The target is an isochorismatase-like domain-containing protein from Streptomyces.

Target sequence: MAPVLLLIDLSKNLLAPGAVPDAAKVSAVIEGLLTRARSAGALVIHARPADGPGAAGPPGGPEEPGRGTLHRGPVDEPVVEWEGPHAFAGSGLAGLIPVGAEIIVAGAESEEGVRATALAALDRGHRVVLVRGAHASHRAGMARETEATLRAAGVVVVAPESVTFEGGGGPSDR

Starting minibinder sequence: PPRPYTPREIQRMNRRAARPTQFKLEEEEAKGGKKYTPEEMAAEVSKLALAELLRELEEHRRQ

In silico complex, binder last:
Amino acid sequence: MAPVLLLIDLSKNLLAPGAVPDAAKVSAVIEGLLTRARSAGALVIHARPADGPGAAGPPGGPEEPGRGTLHRGPVDEPVVEWEGPHAFAGSGLAGLIPVGAEIIVAGAESEEGVRATALAALDRGHRVVLVRGAHASHRAGMARETEATLRAAGVVVVAPESVTFEGGGGPSDR
Amino acid sequence: PPRPYTPREIQRMNRRAARPTQFKLEEEEAKGGKKYTPEEMAAEVSKLALAELLRELEEHRRQ
Repeated sequence: MAPVLLLIDLSKNLLAPGAVPDAAKVSAVIEGLLTRARSAGALVIHARPADGPGAAGPPGGPEEPGRGTLHRGPVDEPVVEWEGPHAFAGSGLAGLIPVGAEIIVAGAESEEGVRATALAALDRGHRVVLVRGAHASHRAGMARETEATLRAAGVVVVAPESVTFEGGGGPSDR
Repeated sequence: PPRPYTPREIQRMNRRAARPTQFKLEEEEAKGGKKYTPEEMAAEVSKLALAELLRELEEHRRQ
């Protein structure tokens, strides 16, 4: 079964130049994941908090397009909005992801929505992959600390070049 | 029960839901209905297509 790419809260305020440590590098890694997922016809889901700043979209309508996120998918990629601690909460996300599917997680912030969603996905019985360099935090060192915490919980942490969307086993097999 | 759809199948199903939804909203706009900014259109299409997709997936699981 091909993996699902789950992108957490890619807000423009987070990934703009200078917004977080290594913003440009993180954005480039995510862009590479997106390109590969789309080329393979993989399921890409964009998740963001419903109650966050900009979660309701730009107020007032005709403001700058794309102001709320840098990695907006085309209209034919699902976008879910969650209410609560993680992307599965109140969002319909659980209905989109096949039972037993592998979930590849990327986005921000490492220690917030990314961490909480990865743990919730493990609780649901999914194999969960976190991509090194594809998640970010305003706090220096927190991305690395979050990787250690999630790895101890059973999340597989891999380099981006190890990820595959062609189906079957985990990224480390390819 | 029928086999679960694969992630690729779900992506194709979402595409099938989103494109007619966008076309329908654009037709309503052209007939003097609500006008949408590009962001409002994308958000409304995504919301309506997601609801349709989830309904379809739930119905499949019940068979």

All structures and binding effects are computed, not measured, and may be mistaken.

## Mutant 1

The Q11A/E39L/L57M mutant is predicted to bind the target far worse than the starting design. It has no reliable pose. In binder helix 1, Ala11 cannot reproduce the hydrogen bond from Gln11 to the target's Asp76 backbone, a plausible cause. The helix 2 swaps may contribute, particularly because Leu57 had rested on target Leu96.

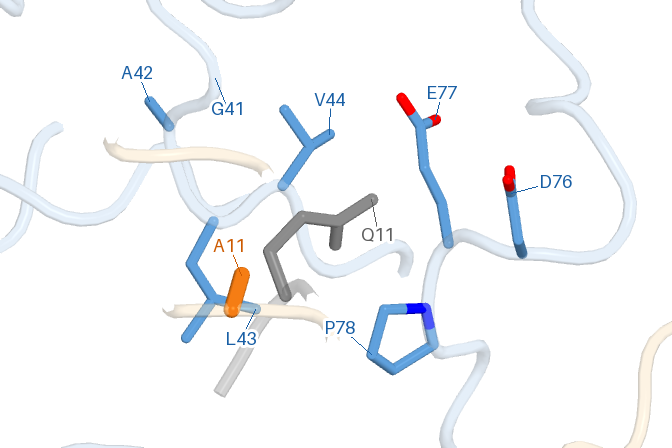
Q11A laid onto the earlier pose near target Ala42, Leu43 and Asp76, with the old side chain gray, the new one orange and target residues blue. Only one of the repeated predictions is pictured each time, with dashes for its possible hydrogen bonds; the text follows the consensus of the predictions, so the two can differ.

## Mutant 2

At first look, Q22F seems to help predicted binding, and this mutant becomes the incumbent. Gln22 in helix 1 grazes target Val75, whereas Phe22 has no lasting partner. Binder Ala42 newly meets target Pro59, but the contacts do not clearly explain the gain.

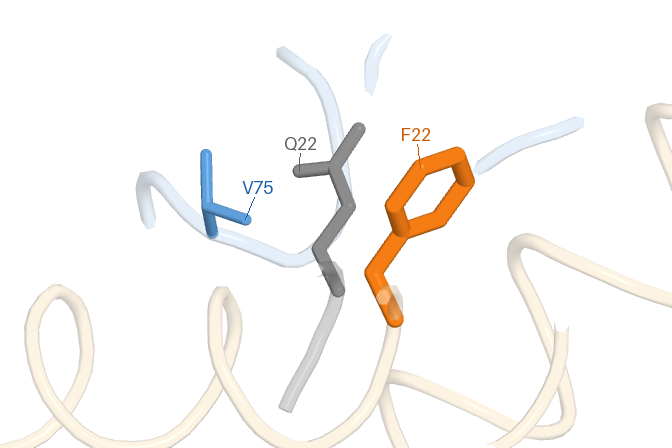
Q22F beside target Val75.

## Mutant 3

All told, the S46R mutant is expected to bind more weakly, and it is discarded. Ser46 in helix 2 skims target Pro74 and Val79, while arginine lies against Val75 and Val79 and hydrogen-bonds to the Gly73 backbone. Losses elsewhere may outweigh this: binder Ala42 leaves target Pro59, and binder Leu50 leaves target Val80.

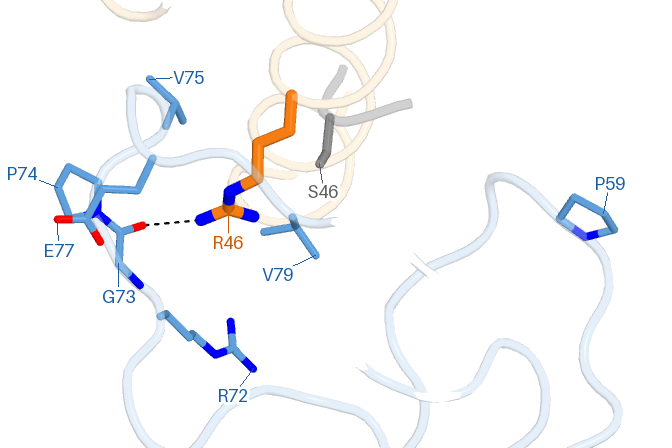
S46R with target Gly73, Val75 and Val79.

## Mutant 4

According to the prediction, R12N/A18L/L57K binds far worse than the incumbent. No dependable pose emerges. In helix 1, the swaps remove Arg12, which paired with target Asp173, and enlarge Ala18 beside target Val75. In helix 2, Lys57 brings charge where leucine met the target's nonpolar Leu96. Any of these could be costly.

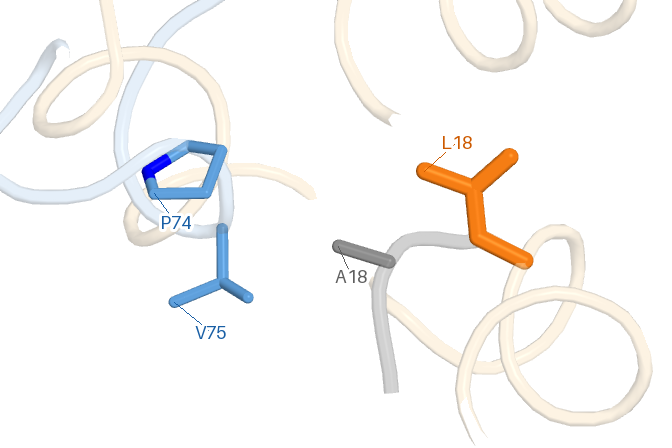
A18L laid onto the earlier pose near target Pro74 and Val75.

## Mutant 5

For N14M/F22Q/E56R, the computed outcome is a likely tighter binder, which becomes the incumbent. In helix 1, Asn14 touched only target Pro78, while the longer, flexible methionine spans Asp76, Glu77 and Pro78. Restored Gln22 brushes target Val75, Arg56 in helix 2 has no stable partner, and the contact with target Pro59 disappears. Met14 is the likeliest contributor, though it is not tested alone.

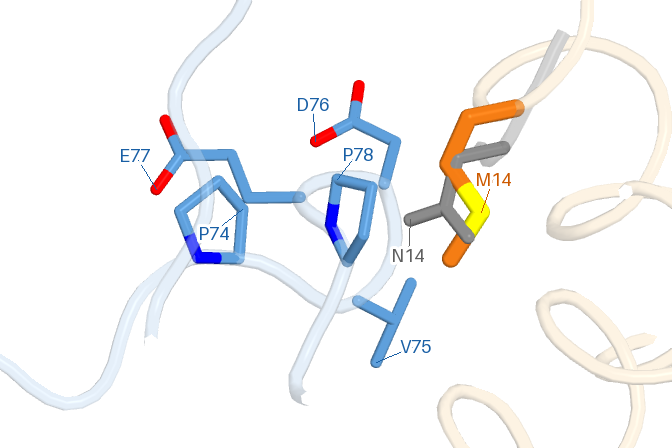
N14M with target Asp76, Glu77 and Pro78.

## Mutant 6

Per the model, A42R probably leaves affinity about unchanged, and it is not kept. Alanine at this helix 2 position scarcely reaches target Val75. The longer arginine settles against it, apparently to little effect on its own.

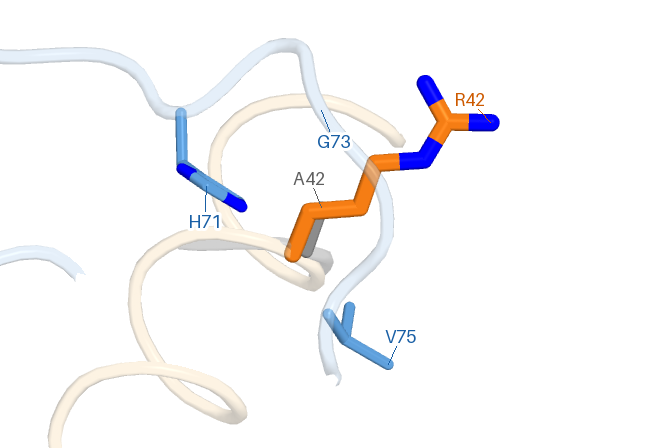
A42R with target His71, Gly73 and Val75.

## Mutant 7

The E39R/L50H mutant is predicted to bind far worse than the incumbent. It cannot be placed with confidence. Both swaps lie in helix 2, where Glu39 contacted target Glu63 and Leu50 contacted target Leu96. Polar histidine may suit that hydrophobic patch poorly, although the charge reversal could also matter.

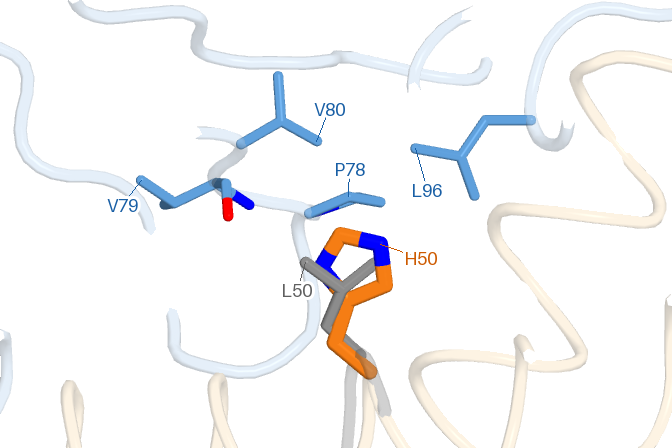
L50H laid onto the earlier pose near target Val80 and Leu96.

## Mutant 8

On inspection, A42R/S46R seems to help modelled binding, and both helix 2 swaps are carried forward. Replacing marginal contacts, Arg42 rests on target Val75, and Arg46 meets target Val79 and hydrogen-bonds to the Gly73 backbone. Binder Arg15 also gains a salt bridge to target Asp76. Since A42R alone is neutral and S46R hurt an earlier incumbent, the benefit of Arg46 appears to depend on its surroundings.

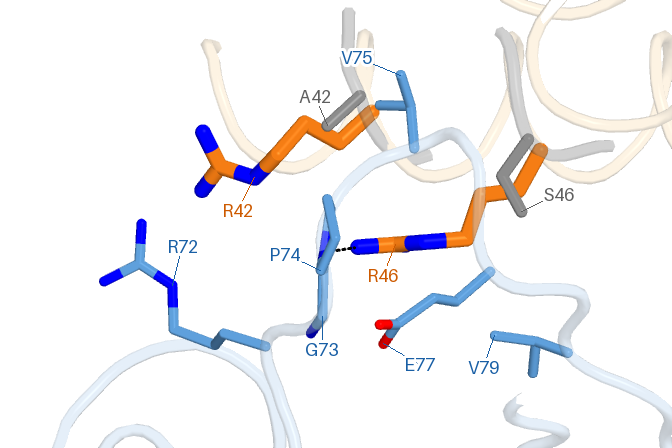
A42R/S46R with target Gly73, Val75 and Val79.

## Mutant 9

Overall, the V45I mutant is computed to bind about as well as the incumbent, which stays. Valine and isoleucine both contact target Val75 from helix 2, and the extra carbon finds no new partner.

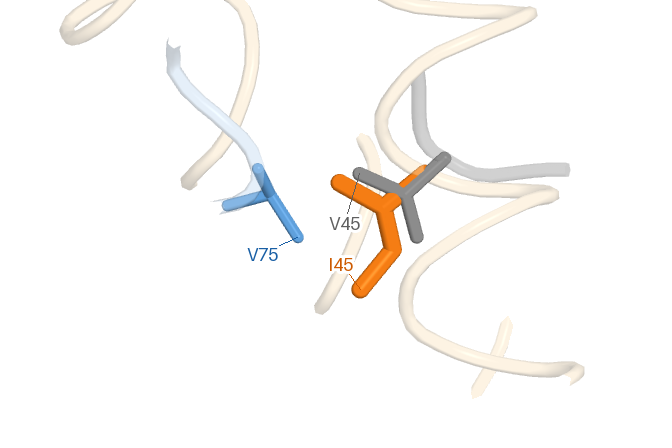
V45I beside target Val75.

## Mutant 10

By the prediction, R15N/A18W/R46E binds much worse than the incumbent. In helix 1, Asn15 still touches target Asp76 but loses the salt bridge, and Trp18 keeps alanine's partners, target Val75 and Asp76. Glu46 trades target Gly73 and Val79 for a salt bridge to Arg72, while binder Val45 leaves target Val75. The new ion pair apparently cannot compensate.

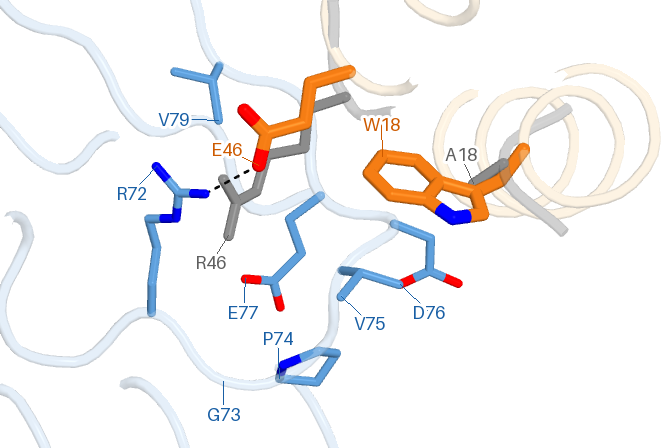
A18W/R46E with target Arg72, Gly73, Val75 and Asp76.

## Mutant 11

For Y5D/R8N/R61K, the modelled outcome is a binder likely far looser than the incumbent. Its pose is unresolved. Previously, Tyr5 in the opening loop grazed target Pro98, Arg8 in helix 1 hydrogen-bonded to the target backbone at Ala40 and Phe165, and Arg61 in helix 2 did so at Gly95. Asparagine and lysine may lack the reach and hydrogen-bonding geometry to replace these arginines.

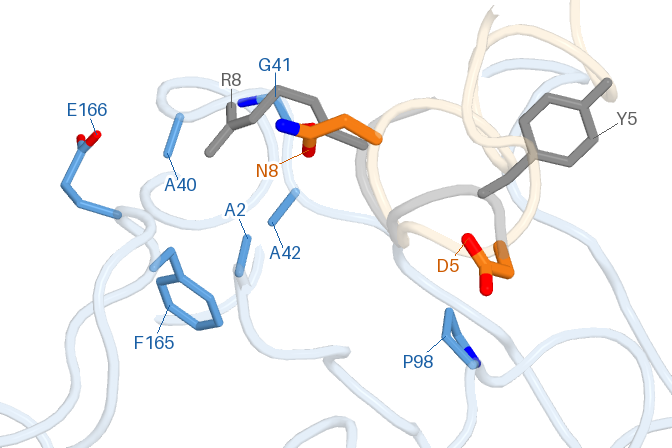
Y5D/R8N with target Ala40, Pro98 and Phe165.

## Mutant 12

Per the model, P20A/F23K/V45I probably boosts affinity, and all three swaps are kept. Positions 20 and 23 make no persistent target contact before or after. Ile45 stays on target Val75, and binder Arg46 adds target His71. Because V45I alone is neutral, the helix 1 swaps seem to matter, perhaps by removing a helix-disrupting proline or an exposed aromatic ring.

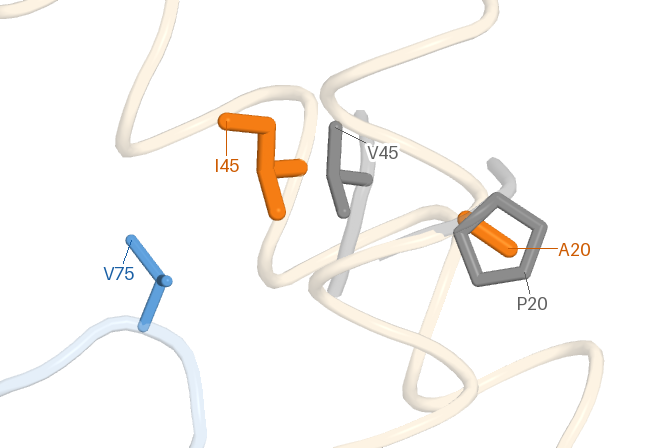
P20A/V45I with target Val75.

## Mutant 13

All told, A18W/R46T is expected to bind far more weakly than the incumbent. Both new side chains hydrogen-bond to the target's Val75 backbone, but the short Thr46 gives up target His71 and Gly73 while keeping Val79. Binder Met14 loses target Asp76, and binder Ile45 loses target Val75. Lost reach at position 46 and crowding by tryptophan are both plausible causes.

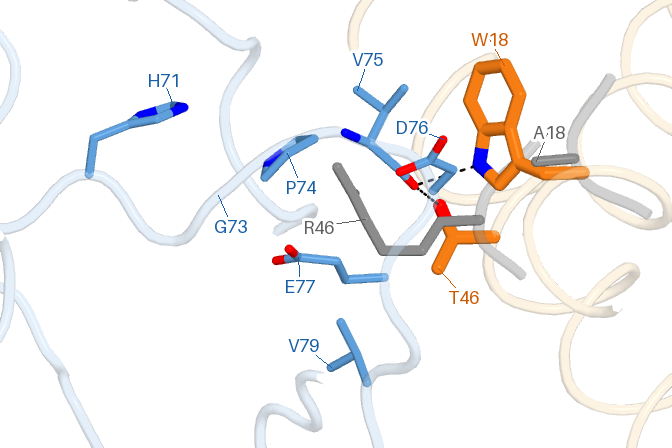
A18W/R46T with target His71, Gly73, Val75 and Val79.

## Mutant 14

At first look, A18S/I45N seems to hurt predicted binding, so the incumbent stands. Ala18 and Ile45 had met target Val75 from separate helices. Ser18 retains only target Asp76, Asn45 disengages, and binder Arg46 loses target His71. The polar replacements probably cover the valine less well.

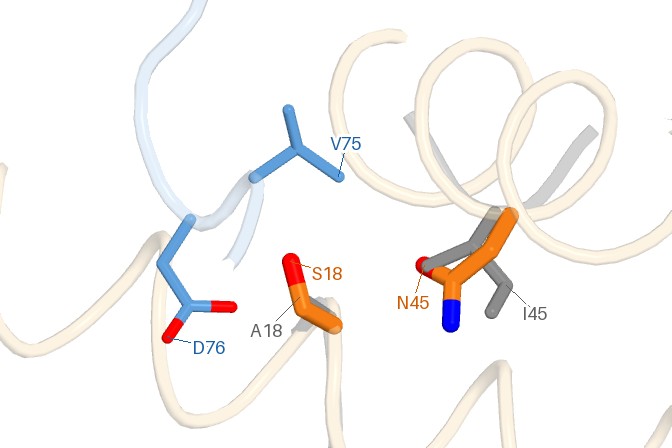
A18S/I45N with target Val75 and Asp76.

## Mutant 15

On balance, R8H/A18N/L50F binds much more weakly in the model and is dropped. His8 keeps the bond to the target's Ala40 backbone and meets Gly41 and Ala42 there, but loses Phe165 and Ala2. Asn18 adds a bond to the target's Val75 backbone, and Phe50 extends from target Leu96 to Pro78 and Val80. These additions may fail to offset the shorter reach at position 8 and binder Arg46's departure from target His71.

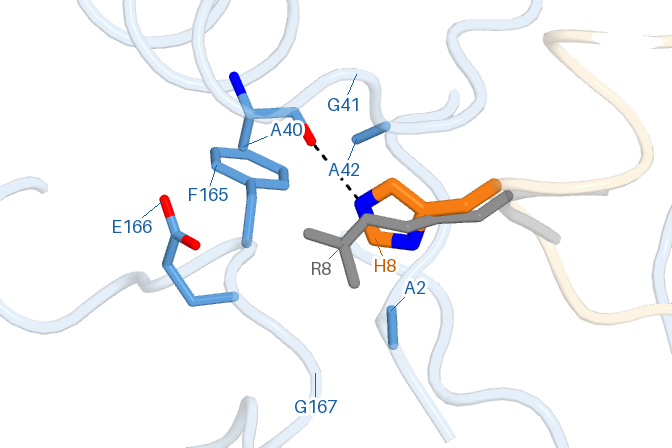
R8H with target Ala2, Ala40, Gly41, Ala42 and Phe165.

## Mutant 16

According to the prediction, P7S/T37R/E40G binds about the same as the incumbent, and it is not adopted. At the start of helix 1, Ser7 loses proline's contact with target Val4, keeps Met1, Leu43 and Pro98, and hydrogen-bonds to the Ala2 backbone, possibly an even trade. Binder positions 37 (loop) and 40 (helix 2) have no steady partner either way.

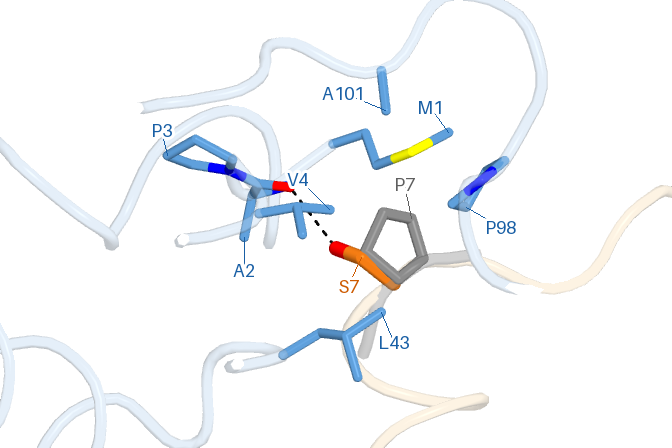
P7S with target Met1, Ala2, Val4, Leu43 and Pro98.

## Mutant 17

For T6I/Q11N/I45L, the computed outcome is a binder likely much looser than the incumbent. No trustworthy pose is found. Thr6 in the opening loop only skimmed target Pro98, and Ile45 lay on target Val75. Gln11 sat against target Ala42 and Leu43 while bonding to the Asp76 backbone, so asparagine, one carbon shorter, is a plausible but unproven cause.

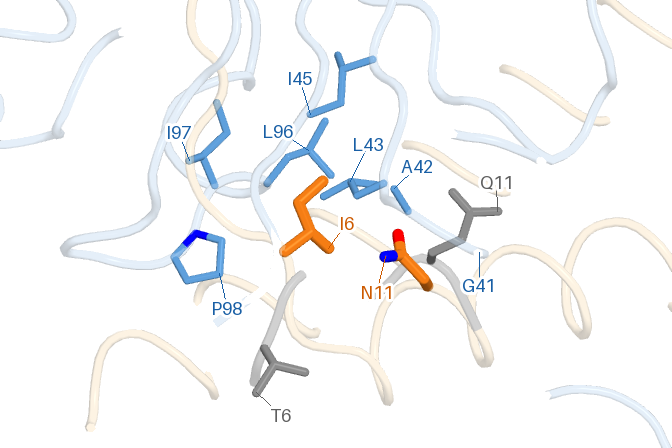
T6I/Q11N laid onto the earlier pose near target Ala42, Leu43 and Pro98.

## Mutant 18

Per the model, M14L/R15N/E39A probably lowers affinity sharply, and it is rejected. Leu14 keeps methionine's partners, target Asp76 and Pro78, but neutral Asn15 hardly reaches Asp76, and Ala39 loses a faint contact with target Leu70. The pose shifts, separating binder Arg8 from target Ala2 and binder Arg46 from target His71. The missing Arg15 salt bridge is a likely factor, as in mutant 10.

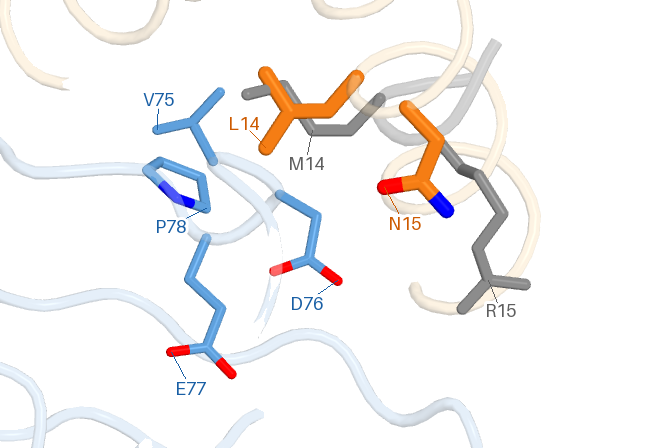
M14L/R15N with target Asp76 and Pro78.

## Final design

The best design is mutant 12, which carries N14M/P20A/F23K/A42R/V45I/S46R/E56R. It is predicted to bind far better than the starting design, with a confidently modelled interface.

Final sequence: PPRPYTPREIQRMMRRAARATQKKLEEEEAKGGKKYTPEEMRAEIRKLALAELLRRLEEHRRQ

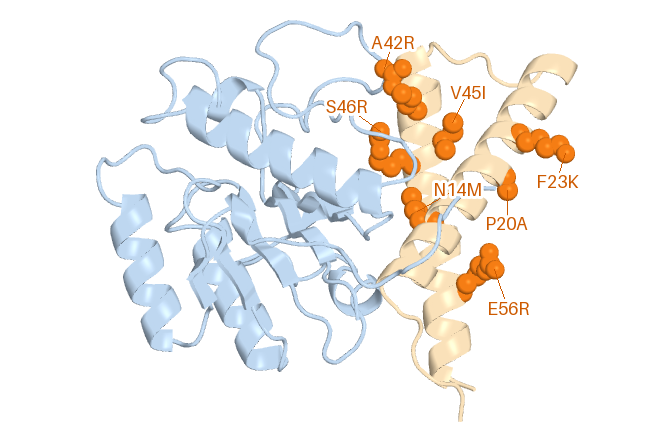
The final complex, with the target pale blue, the binder pale orange and side chains that differ from the start as orange spheres.

The predictions favor long polar side chains on binder helix 1: Arg8 for the target backbone at Ala40 and Phe165, Gln11 for the Asp76 backbone, and Arg15 for the Asp76 charge. Around these, Pro7 and Ile10 cover target Leu43 and Pro98, Met14 lies along target Asp76 and Pro78, and a small Ala18 fits beside target Val75.

On helix 2, they favor Arg42 and a branched hydrophobic residue at position 45 against target Val75. In that company, Arg46 reaches target His71, Gly73 and Val79. Binder leucines 50, 53, 54 and 57 gather around target Leu96, and Arg61 bonds to the target's Gly95 backbone.

The predictions disfavor shortening binder residues 8, 11, 15 or an established Arg46, enlarging Ala18, and putting polar or charged groups at positions 45, 50 or 57. These cautions come from combined swaps, so each is an inference.